# Side chains at the interface of a peptidase-domain minibinder

The target is a Peptidase M15A C-terminal domain-containing protein from Gammaproteobacteria, possibly a single domain of it. The site is a largely helical surface bordered by loops, which a 73-residue minibinder meets with its first and third helices.

Target sequence: MVQTSADLYQQLINWHKIKHTGECENIPSALSAQYLNQLATLVLLPISKQFGKLTITYGFTSPELSRYIQRYSPSGTAPNLDQHACVEVNTKDMLICDRNGAACDFLVKGYENRMHEVAQYICQYLPFDKLYFYGRNRPIHISVSNKPLGHLQLMKNSKNGRRYPGKKAFDNDAIVLANEL

Starting binder sequence: SLSKEERELIYAIQIILASIDFTLQILKSAGKLSKKTRKKLKKIFKKIKKFFKKNGGNIIIIETVEEIISVLS

Co-folded model of the target and the binder:
Amino acid sequence: MVQTSADLYQQLINWHKIKHTGECENIPSALSAQYLNQLATLVLLPISKQFGKLTITYGFTSPELSRYIQRYSPSGTAPNLDQHACVEVNTKDMLICDRNGAACDFLVKGYENRMHEVAQYICQYLPFDKLYFYGRNRPIHISVSNKPLGHLQLMKNSKNGRRYPGKKAFDNDAIVLANEL
Amino acid sequence: SLSKEERELIYAIQIILASIDFTLQILKSAGKLSKKTRKKLKKIFKKIKKFFKKNGGNIIIIETVEEIISVLS
């Protein structure tokens, strides 16, 4: 089933409503909305057309949503300085994430144990900035940017359960690395 | 294999088309995109699609133009 870019954009800003019943607003600034639309249209929509229905498991995180999650999440899953914040600013008018763009984490229905195939497609065809790959049965973290790197980053787990970077590759080299997953 | 300049130009075109698609979706859902306007714009984007298909256009560009045409339908 193919989702529209509008459906995907709405998932990007409304992903939190599945897990959080509060009335926390999650409204992107005009520039953040442009990056979120680029993510939805240039990356997520082609993935949906190729593989089917996407589920966004972590999407746009405004400063307000970040504070809400920190307050009500015992696991401490608060978003950090990354592209999930898009180009939002803090109360001191400073960028939360230094790297322009937008990011989300997602799974594809029917591919929940075959996410390496999705990563291979992204690396081969799509104009992405960063792709964090956590395993065949894990959501993919994907981003866009005004200066996309085509950066594939494999992520590993320590004994503590903390994630740390493994092998990485860029552009055409990312295609080669992706075929090894 | 594309040069860096070619990739940057293709990406710029992709961004412009994605922005148009987004704007049209917003206008349509708000009831601010008349049937007459949609018909005129649809004709324009069909010509743009034909141009990119004839000139070896990037697959994402063509798919984004198709999305725009669908929004206008």
């Amino acid at each position: 089933m193919v989702q529209t870019s509008a459906d995907l954009y709405q998932q990007l800003i409304n992903w939190h409503k599945i897990k959080h019943t509060g009335e926390c607003e999650n409204i992107p600034s005009a520039l953040s909305a442009q990056y979120l639309n680029q993510l939805a249209t240039l990356v997520l929509l082609p993935i949906s057309k190729q593989f089917g229905k996407l589920t966004i498991t972590y999407g746009f995180t405004s400063p307000e949503l970040s504070r809400y999650i920190q307050r009500y999440s015992p696991s401490g899953t608060a978003p950090n300085l990354d592209q999930h914040a898009c180009v939002e600013v803090n109360t001191k008018d400073m960028l939360i994430c230094d790297r322009n763009g937008a990011a989300c984490d997602f799974l594809v229905k029917g591919y929940e144990n075959r996410m390496h195939e999705v990563a291979q497609y992204i690396c081969q065809y799509l104009p992405f900035d960063k792709l964090y790959f956590y395993g065949r049965n894990r959501p993919i973290h994907i981003s866009v940017s005004n200066k996309p790197l085509g950066h594939l980053q494999l992520m590993k787990n320590s004994k503590n359960g903390r994630r740390y970077p493994g092998k990485k590759a860029f552009d055409n080299d990312a295609i080669v690395l992706a075929n090894e997953l | 294999s594309l040069s860096k300049e070619e990739r940057e130009l293709i990406y710029a075109i992709q961004i412009i088309l994605a922005s148009i698609d987004f704007t049209l979706q917003i206008l349509k859902s708000a009831g601010k995109l008349s049937k007459k306007t949609r018909k005129k714009l649809k004709k324009i984007f069909k010509k743009i699609k034909k141009f990119f298909k004839k000139n070896g256009g990037n697959i994402i560009i063509i798919e984004t133009v198709e999305e725009i045409i669908s929004v206008l339908s």

All structures and binding changes here are computed predictions, not laboratory observations. Each candidate adds one binder mutation to the current lead, initially the starting design.

## 1. p.Ile60Val

In helix 3, binder Ile60 rests against target Leu42, Pro46 and Leu126. Is p.Ile60Val a predicted improvement over the current lead?

Yes, a large one, and it is carried forward. Val60 touches only Leu42, while binder Glu63 gains contact with target Pro46 and Lys49, and binder Glu66 forms a salt bridge with Lys49. The smaller side chain may let helix 3 settle more comfortably.

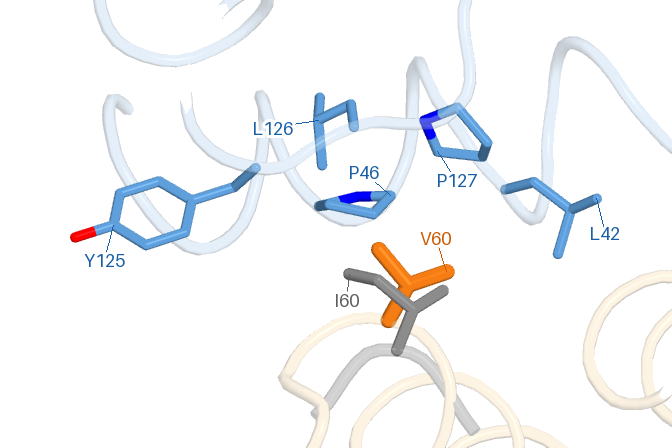
The p.Ile60Val site, with the old side chain gray, the new one orange, and target residues including Leu42, Pro46 and Leu126 blue. Only one of the repeated predictions is pictured each time, with dashes for its possible hydrogen bonds; the description keeps to bonds found in a majority of the models.

## 2. p.Ala18Pro

Binder Ala18, in helix 1, contacts target Thr41 and Leu42, and its backbone hydrogen-bonds to Asn37. Does p.Ala18Pro favor or disfavor binding?

It strongly disfavors predicted binding. The candidate cannot be placed reliably on the target, plausibly because proline lacks an amide hydrogen and distorts the helix.

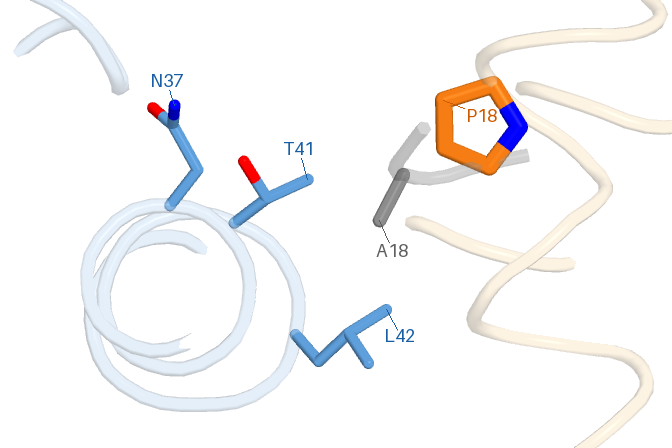
The p.Ala18Pro site beside target Asn37, Thr41 and Leu42.

## 3. p.Glu66Asp

Binder Glu66, in helix 3, pairs its charge with target Lys49. Is predicted binding up, down or flat after p.Glu66Asp?

Down. Asp66 has no lasting target contact, and binder Ile59 parts from target Tyr125. Aspartate keeps the charge but probably lacks the reach.

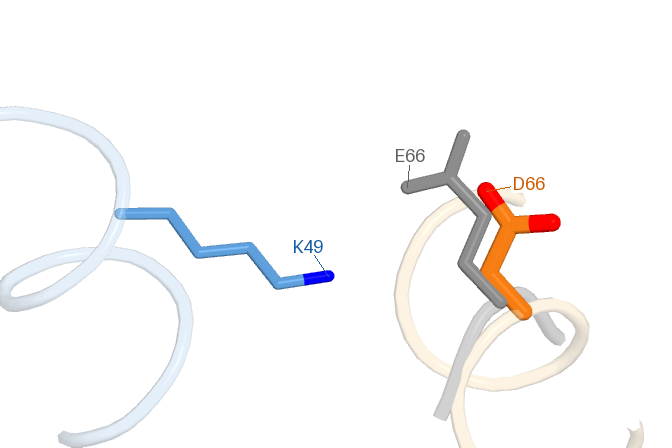
The p.Glu66Asp site with target Lys49.

## 4. p.Arg7Ala

Binder Arg7, in helix 1, makes no persistent target contact. Would p.Arg7Ala tighten or loosen the modelled grip?

Loosen it, considerably. Ala7 has no regular partner either, and binder Glu67 merely shifts its hydrogen bond from the backbone of target Ser5 to the side chain. These contacts do not explain the loss.

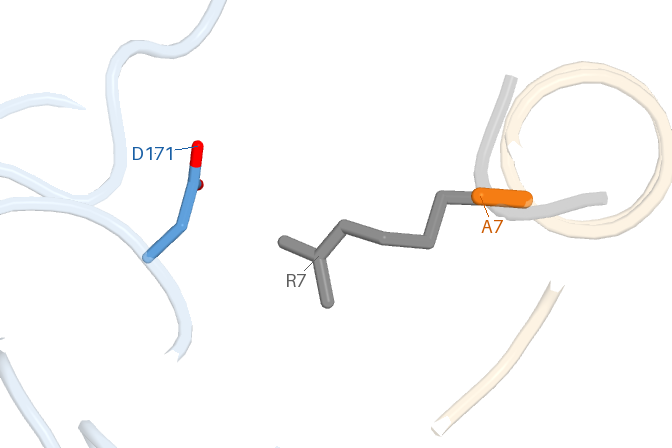
The p.Arg7Ala site with target Asp171.

## 5. p.Phe22Ile

In helix 1, binder Phe22 lies against target Ala33 and Asn37. Does p.Phe22Ile impair binding?

Yes, predicted binding is severely impaired, and no dependable bound arrangement emerges. A branched aliphatic side chain probably cannot replace the ring's reach and flat face.

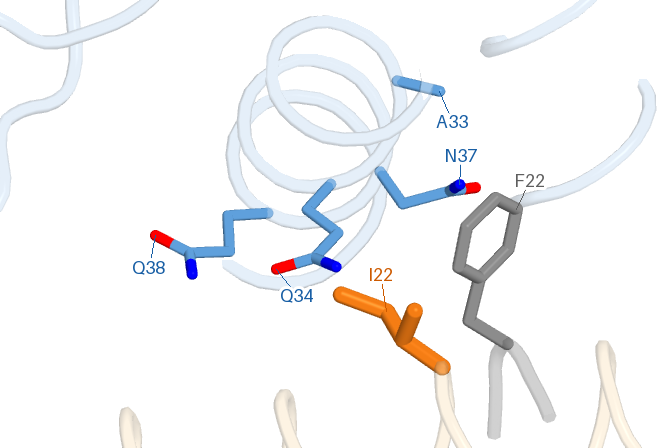
The p.Phe22Ile site near target Ala33, Gln34, Asn37 and Gln38.

## 6. p.Ile59Pro

Binder Ile59, in helix 3, leans on target Tyr125. Should p.Ile59Pro be considered a downgrade from the current lead?

Yes, a large predicted downgrade. The binder's placement becomes uncertain. Proline may disturb the helix while also removing a useful hydrophobic contact.

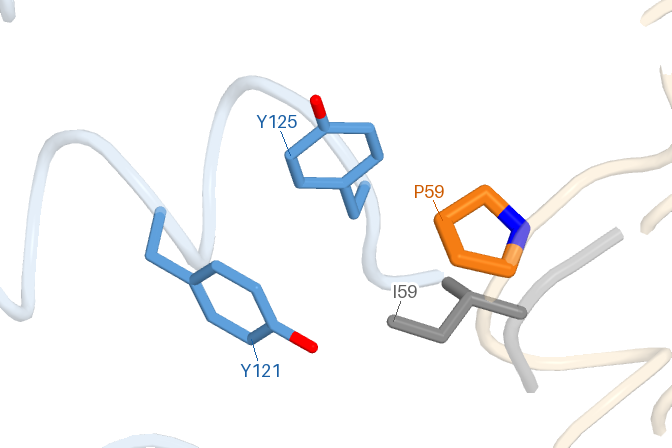
The p.Ile59Pro site beside target Tyr121 and Tyr125.

## 7. p.Glu63Asn

Binder Glu63, in helix 3, touches target Pro46 and Lys49. Is the p.Glu63Asn candidate expected to bind better than the current lead?

Yes, and it becomes the current lead. Asn63 keeps only the Lys49 contact. Binder Glu67 gains contact with target Thr4 and a hydrogen bond to Ser5, while binder Ile59 loses target Tyr125. The benefit may come from helix 3 shifting, more than from asparagine's own contacts.

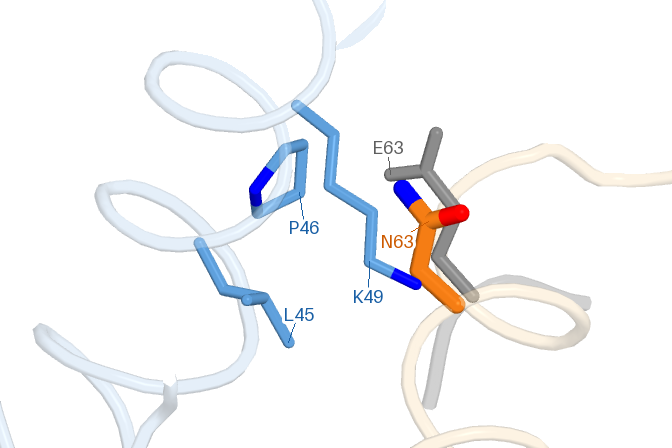
The p.Glu63Asn site with target Leu45, Pro46 and Lys49.

## 8. p.Tyr11Glu

In helix 1, binder Tyr11 meets target loop residues Pro127 and Pro148 and hydrogen-bonds to the Ser145 backbone. Is p.Tyr11Glu favorable or unfavorable for binding?

It is predicted to be highly unfavorable. Glu11 only grazes the prolines, and the hydrogen bond is gone. Aromatic rings stack well against proline, so a flexible, charged side chain is probably a poor substitute.

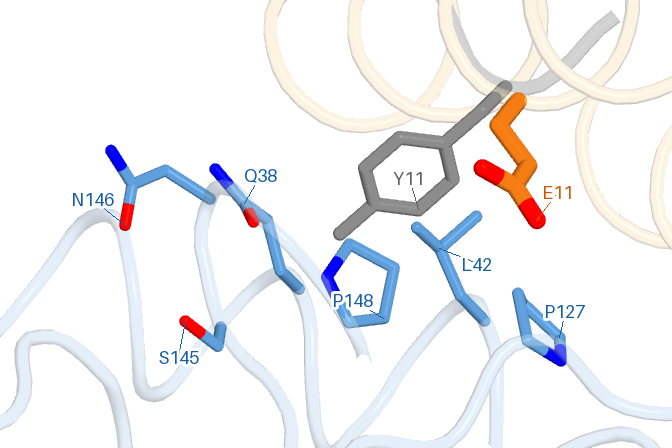
The p.Tyr11Glu site among target residues including Pro127, Ser145 and Pro148.

## 9. p.Phe22Val

In the current lead, binder Phe22 contacts target Tyr9 as well as Ala33 and Asn37. Does computed binding rise, fall or stay flat with p.Phe22Val?

It falls sharply. As with isoleucine, the complex has no well-defined geometry, which supports the inference that this patch needs a larger, flatter side chain.

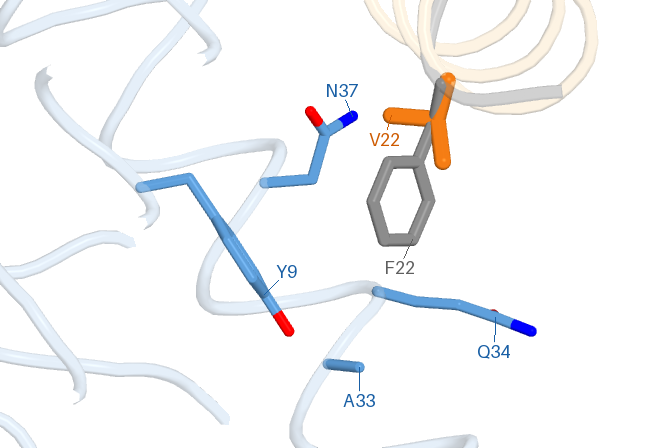
The p.Phe22Val candidate laid onto the earlier design's pose, with target Tyr9, Ala33, Gln34 and Asn37.

## 10. p.Gln14Ser

Binder Gln14, in helix 1, sits against target Leu42. Would p.Gln14Ser strengthen or weaken the predicted hold?

Weaken it greatly. Ser14 still touches Leu42, now joined by binder Ile15, and binder Arg7 gains a salt bridge with target Asp171. However, binder Asp21 and Gln25 lose their hydrogen bonds to target Ser5, and binder Phe22 loses target Tyr9. The shorter residue may let the helix tilt, drawing one end in and lifting the other.

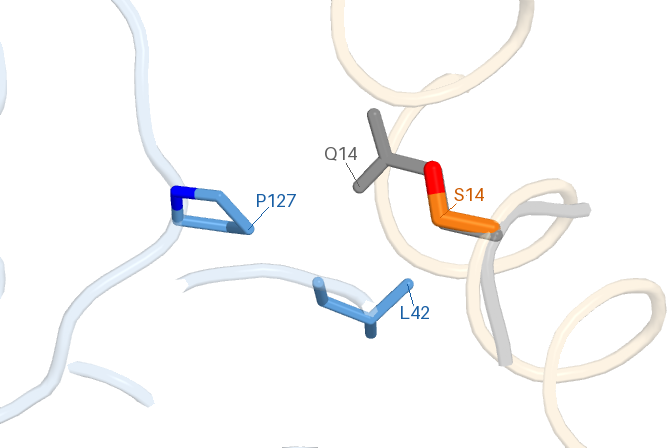
The p.Gln14Ser site beside target Leu42 and Pro127.

## 11. p.Gln25Phe

Further along helix 1, binder Gln25 hydrogen-bonds to target Ser5 and touches Ala6. Is p.Gln25Phe expected to impair binding?

Yes. Phe25 retains the Ala6 contact but not the hydrogen bond, and binder Asp21 and Glu67 also lose bonds to Ser5. Binder Phe22 leaves target Tyr9, although binder Ile59 regains target Tyr125. The nonpolar ring seems to disrupt a shared polar network.

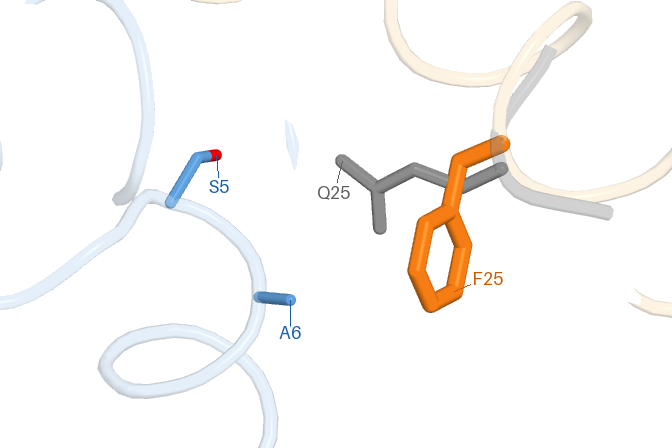
The p.Gln25Phe site with target Ser5 and Ala6.

## 12. p.Asn63Phe

Binder Asn63 contacts target Lys49 from helix 3. Does p.Asn63Phe count as a downgrade?

Yes, the predicted setback is large. No convincing docked structure results, so contacts offer no explanation, but the rigid ring may be too bulky here.

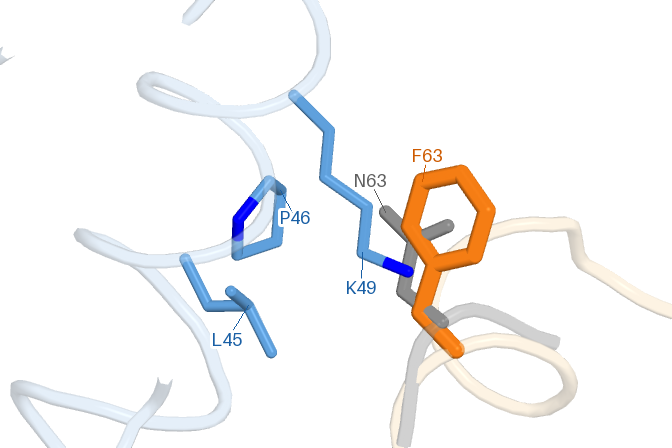
The p.Asn63Phe site near target Leu45, Pro46 and Lys49.

## 13. p.Ile15Ser

Binder Ile15, in helix 1, rests on target Gln38. Does p.Ile15Ser improve on the current lead?

No, predicted binding takes a long step backward. Ser15 just brushes target Gln38 and Leu42, and probably offers too little nonpolar surface to fill the space.

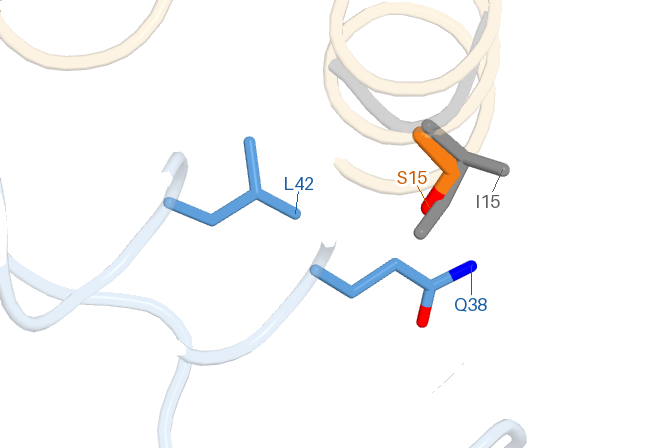
The p.Ile15Ser site beside target Gln38 and Leu42.

## 14. p.Asn63Ile

Binder Asn63 still has target Lys49 as its only partner. Does p.Asn63Ile favor or disfavor binding?

It favors predicted binding and is carried forward. Ile63 contacts target Leu45, Pro46 and Lys49, and binder Ile59 returns to target Tyr125. A medium-sized hydrophobic side chain appears to suit this patch, outweighing the loss of binder Glu66's salt bridge to Lys49.

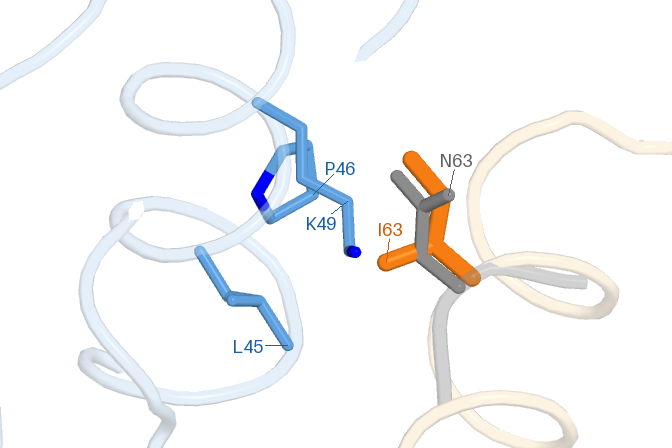
The p.Asn63Ile site with target Leu45, Pro46 and Lys49.

## 15. p.Ala18Met

Binder Ala18 lies against target Thr41 and Leu42, its backbone hydrogen-bonded to Asn37. Up, down or flat: where does predicted binding go after p.Ala18Met?

Far down. Met18 touches target Asn37, Gln38, Thr41 and Leu42, but binder Asp21 loses its bond to target Ser5, and binder Phe22 loses target Tyr9 and Ala33. The extra bulk probably wedges helix 1 away.

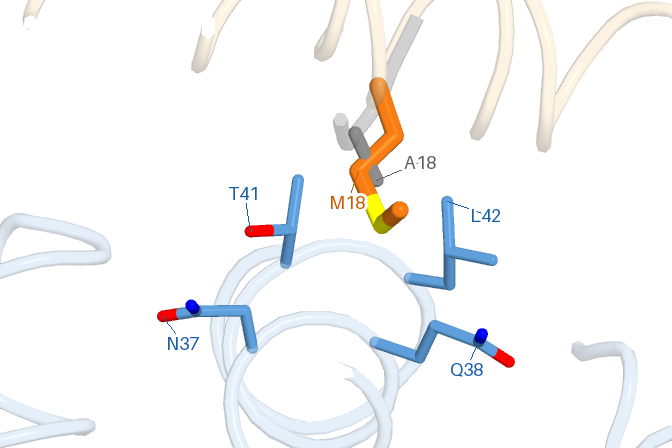
The p.Ala18Met site among target Asn37, Gln38, Thr41 and Leu42.

## 16. p.Ile15Val

Binder Ile15 remains against target Gln38. Would p.Ile15Val tighten or loosen the modelled grip?

Probably neither, and the current lead stays. Val15 keeps the Gln38 contact, suggesting that valine, unlike serine, supplies enough nonpolar bulk.

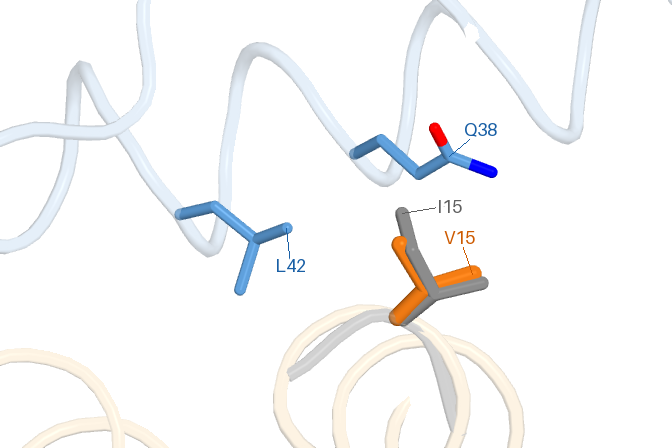
The p.Ile15Val site beside target Gln38 and Leu42.

## What the target wants

The best design carries p.Ile60Val and p.Glu63Ile, the latter reached by way of asparagine. It is predicted to bind far better than the start, with a confidently modelled interface.

Final binder sequence: SLSKEERELIYAIQIILASIDFTLQILKSAGKLSKKTRKKLKKIFKKIKKFFKKNGGNIVIIITVEEIISVLS

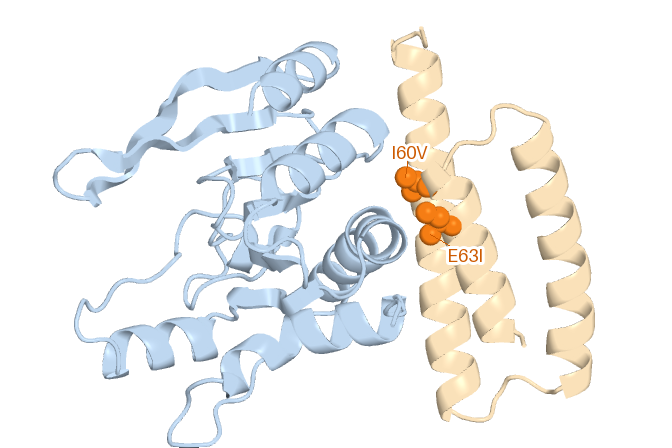
The final complex, with the target pale blue, the binder pale orange and side chains that differ from the start as orange spheres.

On binder helix 1, the predictions favor aromatic Tyr11 against the target's loop prolines and aromatic Phe22 against target Tyr9, Ala33 and Asn37. Between them, they favor glutamine over serine at 14, isoleucine or valine at 15, and a small alanine at 18. Polar binder residues Asp21 and Gln25, together with Glu67 from helix 3, supply hydrogen bonds to target Ser5.

On helix 3, they favor hydrophobic side chains of moderate size: Ile59 at target Tyr125, Val60 at target Leu42, and Ile63 across target Leu45, Pro46 and Lys49. Binder Arg7 and Glu66 are worth keeping because their replacements fare worse, although neither holds a lasting contact in the final complex.

The predictions argue against proline at binder positions 18 and 59, methionine at 18, phenylalanine at 25 and 63, serine at 14 and 15, and loss of the rings at 11 and 22. Throughout, a side chain's effect on the seating of both helices appears to matter as much as its own contacts.